# Editing a minibinder against pathogenesis-related protein 1

The target is a bacterial pathogenesis-related protein 1.

Target sequence: MHLIRTVAATALLAAFHAGGAQESATPVVPSQTGSKISQKEAQQALDFQNAKRNDVGAPPLQWSADLAADAQAWAEHLAHDKKCQLEHKTDNSHGENLFGGTGAFYTALSASQSWYSEIKAYNGGDAITPGNAAAIGHYTQMVWKNTQKVGMGQASCGGLRGAMVIVAEYDPHGNVLGEKPY

Starting binder: MKRPKKYEVYLDGELIFRYDRKKGIIEPGLINFIVKDDKKFKKFKKKAQKIIKKMQKKVLKEVEEEELEELK

A model of the two together, with the target as the first chain:
């Protein structure tokens, strides 16, 4: 009489649920950025924005020289024709972040850090609305999951010491009313 | 008493303008975004833009005045 033994192999699964940092590709800004922002400065800003996108699982942005040229033209318009008063383009085909600064030299990285600081007002899971757009809308555009490309431009105001503007153009347009950035 | 000037301006309970003198940063409260059939937002945006324009002019003038005082 032979007893048949079933041996259940129990694999002890020690699952470490570390919040996985996804290794993302690091897009490279071309040597000609499309704007008056240097390749080095543009790369620093792009790397910062893409690090913050990675934190929320959004794919990295690619730099676009065409968007940078558009951003540069708008920055020059604001600086020279508007005395550094900030105003969005009336053509709403791209997402657009604006930065104005005085009393120092600002960079594309400085602007990106300022836009990111709005995360302090972002409650996880919030959709963009008319009511919160002013408080979080620069952050949400910067990390908008479906946005694929960015380009940035900058200009100093003639005759005004220390005043300058920095513009970012994003494609596809983020900040779709009532939608979440991620 | 010399303190950094900070401005935070609200319209209908929503933050629409911020300035931090310590950082020298002027933050426009409005951004562009895609709006589908929202007439209330268009009215709010128009009112907010008027206020933002006034505040930007005020801040830029104050910065110029402070720079002139520092050149003494």
């Amino acid at each position: 009489m032979h007893l048949i033994r079933t041996v259940a192999a129990t694999a002890l699964l020690a699952a470490f649920h570390a919040g996985g940092a996804q290794e993302s590709a690091t897009p490279v800004v071309p040597s000609q950025t499309g704007s008056k922002i240097s390749q080095k400065e543009a790369q620093q800003a792009l790397d910062f924005q893409n690090a913050k996108r990675n934190d929320v699982g959004a794919p990295p942005l690619q730099w676009s020289a065409d968007l940078a040229a558009d951003a540069q033209a708008w920055a020059e318009h604001l600086a020279h024709d508007k005395k550094c008063q900030l105003e969005h383009k009336t053509d709403n085909s791209h997402g657009e972040n604006l930065f104005g600064g005085t009393g120092a030299f600002y960079t594309a990285l400085s602007a990106s850090q300022s836009w990111y600081s709005e995360i302090k007002a972002y409650n996880g899971g919030d959709a963009i609305t008319p009511g919160n757009a002013a408080a979080i809308g620069h952050y949400t555009q910067m990390v908008w999951k479906n946005t694929q490309k960015v380009g940035m431009g900058q200009a100093s105001c003639g005759g005004l010491r220390g005043a300058m503007v920095i513009v970012a153009e994003y494609d596809p347009h983020g900040n779709v009313l009532g939608e979440k950035p991620y | 008493m010399k303190r950094p000037k900070k401005y935070e301006v609200y319209l209908d309970g929503e933050l629409i303008f911020r300035y931090d003198r310590k950082k020298g940063i002027i933050e426009p409260g409005l951004i562009n975004f895609i709006v589908k059939d929202d007439k209330k937002f268009k009215k709010f945006k128009k009112k907010a833009q008027k206020i933002i324009k006034k505040m930007q002019k005020k801040v830029l003038k104050e910065v110029e005045e402070e720079e002139l005082e520092e050149l003494k």

All structures and binding changes here are computed predictions, and none has been checked by measurement.

## The loop at position 24 and the binder's helix

Trial 1 puts lysine in place of Gly24, a binder loop residue whose backbone hydrogen-bonds to the target's Thr102 and Tyr106. Predicted affinity is much lower, and the starting design remains the template. No reliable pose emerges, but a long, charged side chain may be hard to fit where the backbones meet.

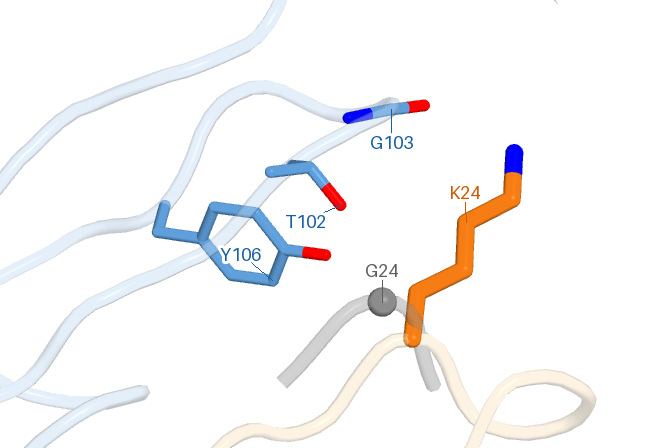
Lysine in place of Gly24, overlaid on the template's pose near Thr102, Gly103 and Tyr106, with the old side chain gray, the new one orange and target residues blue. The close-ups each come from a single predicted structure, whose polar contacts are dashed; the text follows the consensus of the predictions, so the two can differ.

Trial 2 edits the helix, with methionine in place of Gln56 and alanine in place of Glu67. Gln56 rests on the target's Gln85 and Leu86 and hydrogen-bonds to the Leu86 backbone, while Glu67 lies against its Arg161. The variant is predicted to bind more weakly, and its placement is uncertain. Losing either the amide's hydrogen bond or the acid beside the arginine could be responsible.

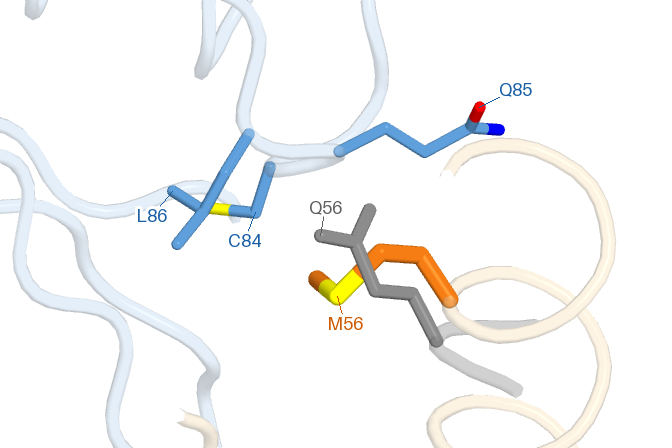
Methionine in place of Gln56, by the target's Cys84, Gln85 and Leu86.

Trial 3 pairs tyrosine in place of Phe41, a helix residue touching the target's Pro130, with histidine in place of Gln56, the partner of Gln85 and Leu86. This is a poorer predicted binder, with no dependable pose. The added hydroxyl may not suit a nonpolar contact, or histidine may miss glutamine's hydrogen bond.

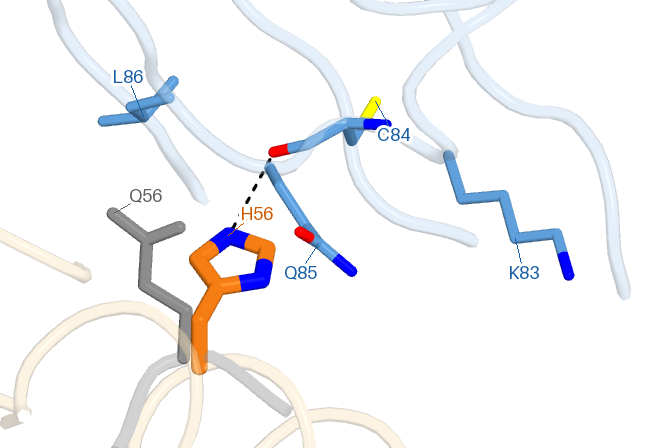
Histidine in place of Gln56, with target residues Lys83 through Leu86.

Trial 4 tries leucine in place of Val63, where the helix meets the target's Thr102. The edit is predicted to impair binding. With the complex unresolved, there are no contacts to explain why so conservative a change matters.

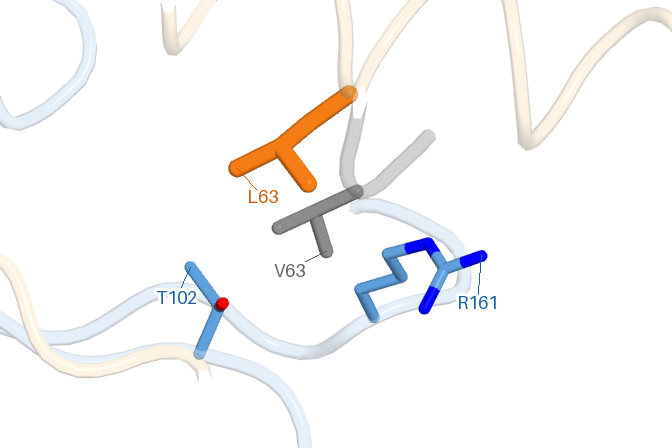
Leucine in place of Val63, near the target's Thr102 and Arg161.

Trial 5 has aspartate in place of Glu27, a strand residue that only grazes the target's Ser114, and glutamate in place of Val63, which sits on Thr102. Predicted affinity is lower, and the pose is unreliable. A charge may suit position 63 poorly, though the edit at 27 cannot be excluded.

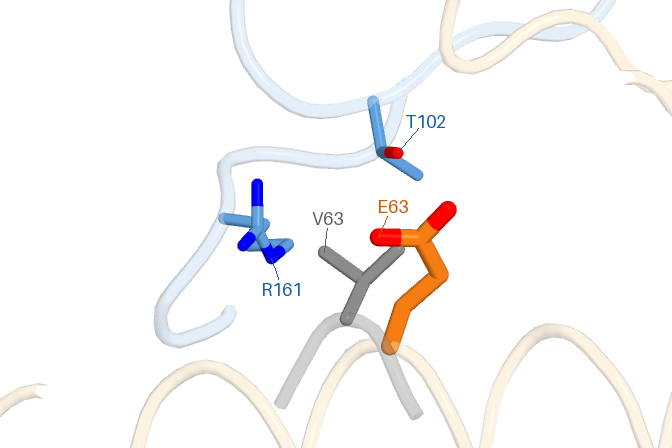
Glutamate in place of Val63, beside the target's Thr102 and Arg161.

Trial 6 uses isoleucine in place of Val63, again opposite the target's Thr102, and glutamine in place of Glu64, which has no lasting target contact. The pair is predicted to bind more weakly and cannot be placed with confidence. Alongside the leucine result, this suggests that slightly more aliphatic bulk at 63 is no help.

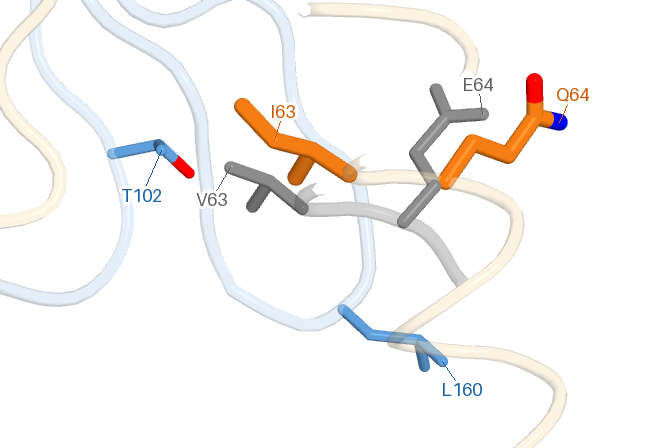
Isoleucine in place of Val63 and glutamine in place of Glu64, with the target's Thr102 and Leu160.

Trial 7 puts lysine in place of Glu67, reversing the charge that lies against the target's Arg161. The result is a poorer predicted binder. Repulsion between lysine and arginine is plausible, though there is no trustworthy pose to check. The template is still the starting design.

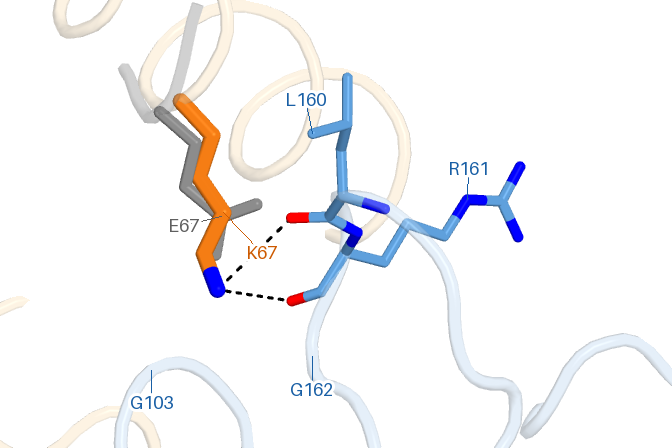
Lysine in place of Glu67, near the target's Gly103, Leu160, Arg161 and Gly162.

## The binder's strands and the loop that follows

Trial 8 makes two strand edits: glutamine in place of Glu14, which touches the target's Gly131, and arginine in place of Gly29, which just brushes its Ala134. Predicted affinity is much higher, and both edits enter the template.

Gln14 hydrogen-bonds to the backbone of the target's Pro130 and Ala134. Arg29 forms a salt bridge with Glu118 and a hydrogen bond to the Ala135 backbone. Both side chains can donate hydrogen bonds, which probably suits this region's carbonyls and acid, but their contributions cannot be separated.

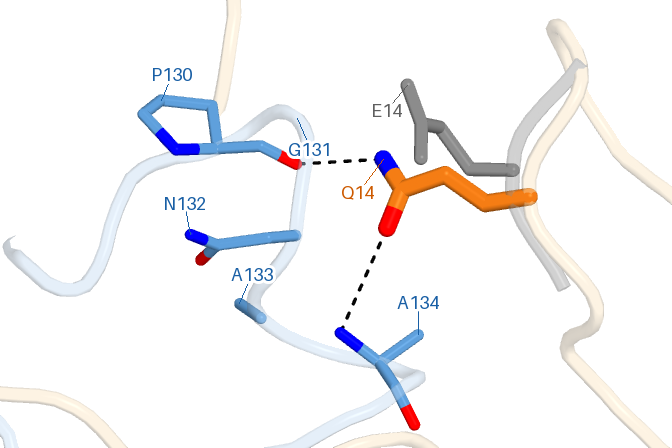
Glutamine in place of Glu14, alongside target residues Pro130 through Ala134.

Trial 9 combines asparagine in place of Ile26 with threonine in place of Asn32. Ile26 pairs its strand backbone with the target's Gly100. Asn32, in the following loop, packs against the target's His88, Gly95 and Glu96 and hydrogen-bonds to His88, Asn92, His94, Glu96 and His173. This variant is predicted to bind far more weakly and is dropped.

Both new residues make only glancing contact, so the Gly100 pairing and the polar network are gone. Asparagine favors strands less than isoleucine does, and threonine lacks the amide's reach, so either edit could contribute.

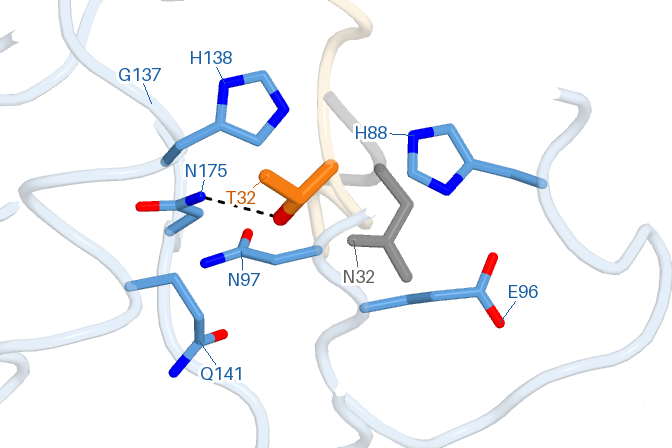
Threonine in place of Asn32, among target residues including His88, Glu96 and Asn175.

## Packing around the target's Thr102 and Pro130

Trial 10 places phenylalanine in place of Val63, which in this template touches the target's Thr102 and Arg161. The edit is predicted to improve binding and is carried forward.

The ring keeps the Thr102 contact and extends over the target's Gly103 and Gly162. Glycines leave backbone exposed, and a flat ring may cover it better than a branched side chain can. Leucine and isoleucine were tried on an earlier template, however, so that comparison is indirect.

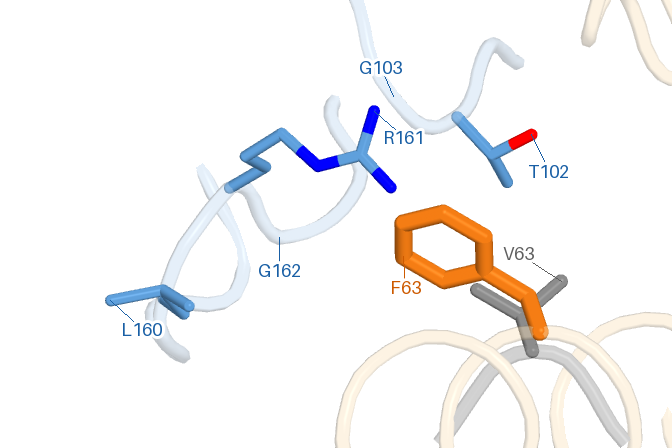
Phenylalanine in place of Val63, with the target's Thr102, Gly103 and Leu160 through Gly162.

Trial 11 tests leucine in place of Phe41, whose ring now spans the target's Pro130, Ala133 and Leu177. Predicted affinity is lower, so Phe41 stays. Leucine reaches only Pro130, and the binder's Gln14 loses its hydrogen bonds to Ala133 and Ala134. The full ring seems needed to bridge this nonpolar patch.

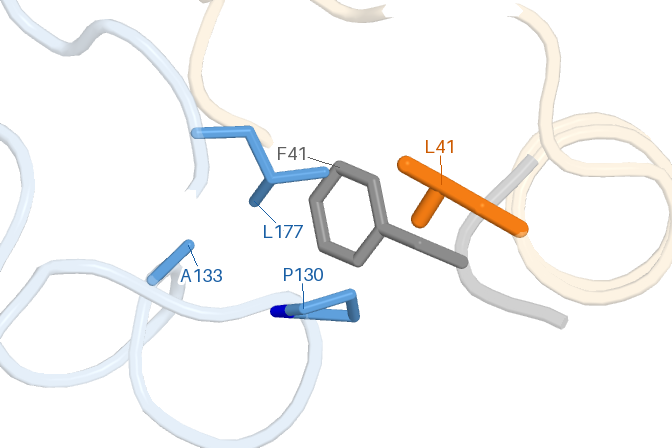
Leucine in place of Phe41, facing the target's Pro130, Ala133 and Leu177.

Trial 12 brings glutamine in place of Gly24, whose backbone bonds to the target's Thr102, and serine in place of Phe63, which covers Thr102, Gly103 and Gly162. It is a much poorer predicted binder, and neither edit is kept.

Gln24 retains the backbone bonds, and both new side chains hydrogen-bond to Thr102, but the packing on Gly103 and Gly162 disappears. The added polar contacts apparently cannot make up for the lost ring, the cost of a long side chain at 24, or both.

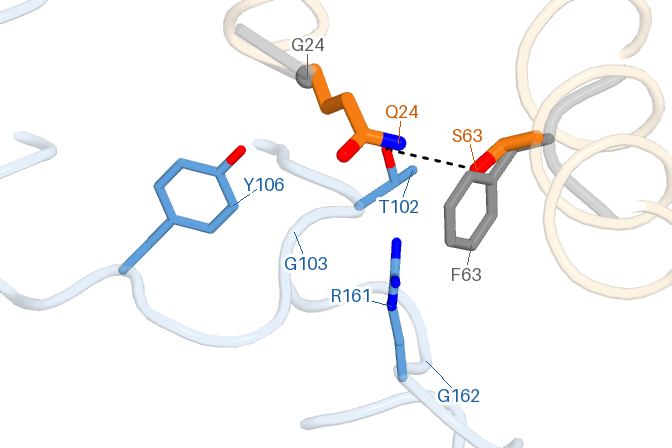
Glutamine in place of Gly24 and serine in place of Phe63, around the target's Thr102, Gly103, Tyr106, Arg161 and Gly162.

## The target's Leu86 patch and the loops near Thr102

Trial 13 has methionine in place of Pro28, a strand residue touching the target's Leu86, and glycine in place of Ile31. That loop residue contacts the target's Ala134, Gly137 and His138, and its backbone bonds to His88. The design is predicted to bind more tightly and becomes the template.

Met28 reaches across Leu86, His88 and Leu98, while Gly31 merely skims His88. A flexible, nonpolar side chain probably fills this patch better than proline. Glycine might also relax the loop, so neither edit earns the credit alone.

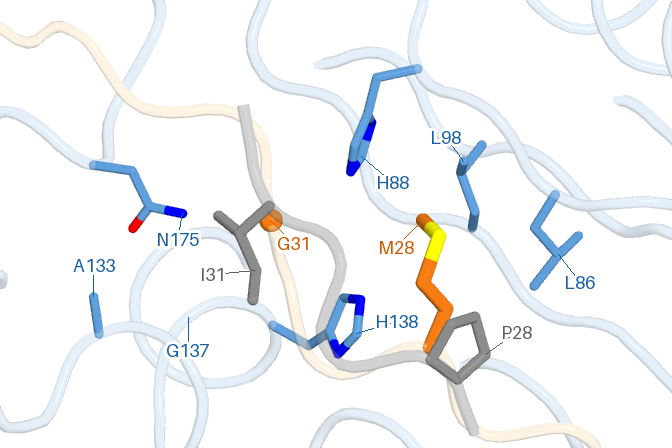
Methionine in place of Pro28 and glycine in place of Ile31, with target residues including Leu86, His88, Leu98 and His138.

Trial 14 sets proline in place of Gly24, backbone-bonded to the target's Thr102, and valine in place of Phe63, which lies over Thr102, Gly103, Arg161 and Gly162. Predicted affinity is essentially unchanged, and the template stays as it is.

Pro24 keeps the backbone pairing, packs against Thr102 and hydrogen-bonds through its backbone to Tyr106, while Val63 touches only Thr102. Proline may offset the lost ring by stiffening the loop. In this combination at least, glycine is not essential at 24.

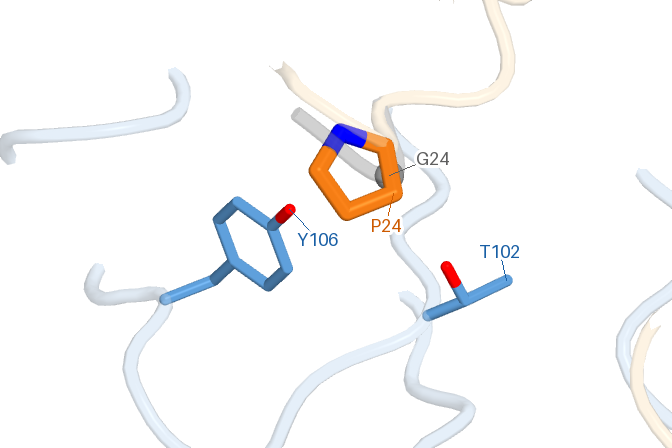
Proline in place of Gly24, next to the target's Thr102 and Tyr106.

Trial 15 edits the helix with leucine in place of Phe44, which rests on the target's Ala134, and tyrosine in place of Glu67, which hydrogen-bonds to the backbone of its Leu160, Arg161 and Gly162. The edits are predicted to impair binding severely, leave no credible pose and are discarded. Tyrosine is unlikely to reproduce the carboxylate's bonds, and removing the ring at 44 may also hurt.

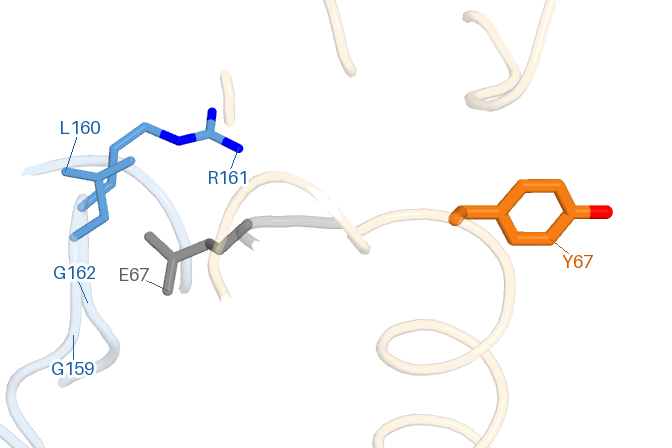
Tyrosine in place of Glu67, overlaid on the template's pose beside target residues Gly159 through Gly162.

## What this target wants from a binder

The best design is the one from trial 13, carrying Gln14, Met28, Arg29, Gly31 and Phe63. Its modelled interface is confident, and its predicted affinity is much higher than the starting design's.

Final binder: MKRPKKYEVYLDGQLIFRYDRKKGIIEMRLGNFIVKDDKKFKKFKKKAQKIIKKMQKKVLKEFEEEELEELK

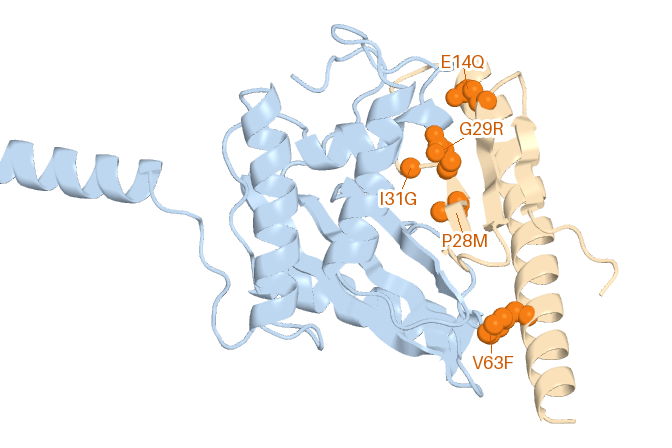
The whole final complex, with the target pale blue, the binder pale orange and side chains that differ from the start as orange spheres.

The predictions favor preserving the backbone pairing of binder residues 24 and 26 with the target's Thr102 and Gly100, along with Asn32's network around His88 and Glu96. Binder residues 33 to 35 also lie along the target's Asn175 to Leu177, though they were never edited.

For packing, the predictions favor phenylalanine at 41 against the target's Pro130, Ala133 and Leu177, and at 63 over its Gly103 and Gly162. Methionine at 28, tested together with glycine at 31, appears to suit the Leu86 patch.

For polar contacts, they favor glutamine at 14 and arginine at 29 as a pair, facing the target's Pro130 to Ala135 backbone and Glu118. They also favor keeping Gln56 by the Leu86 backbone and Glu67 by the Arg161 loop.

The edits to avoid, on these predictions, are lysine at 24 or 67 and leucine at 41 or 63. Glutamine at 24, polar side chains at 63, and replacements of Ile26, Asn32, Phe44 or Gln56 also look unfavorable, though each was tested only alongside another edit.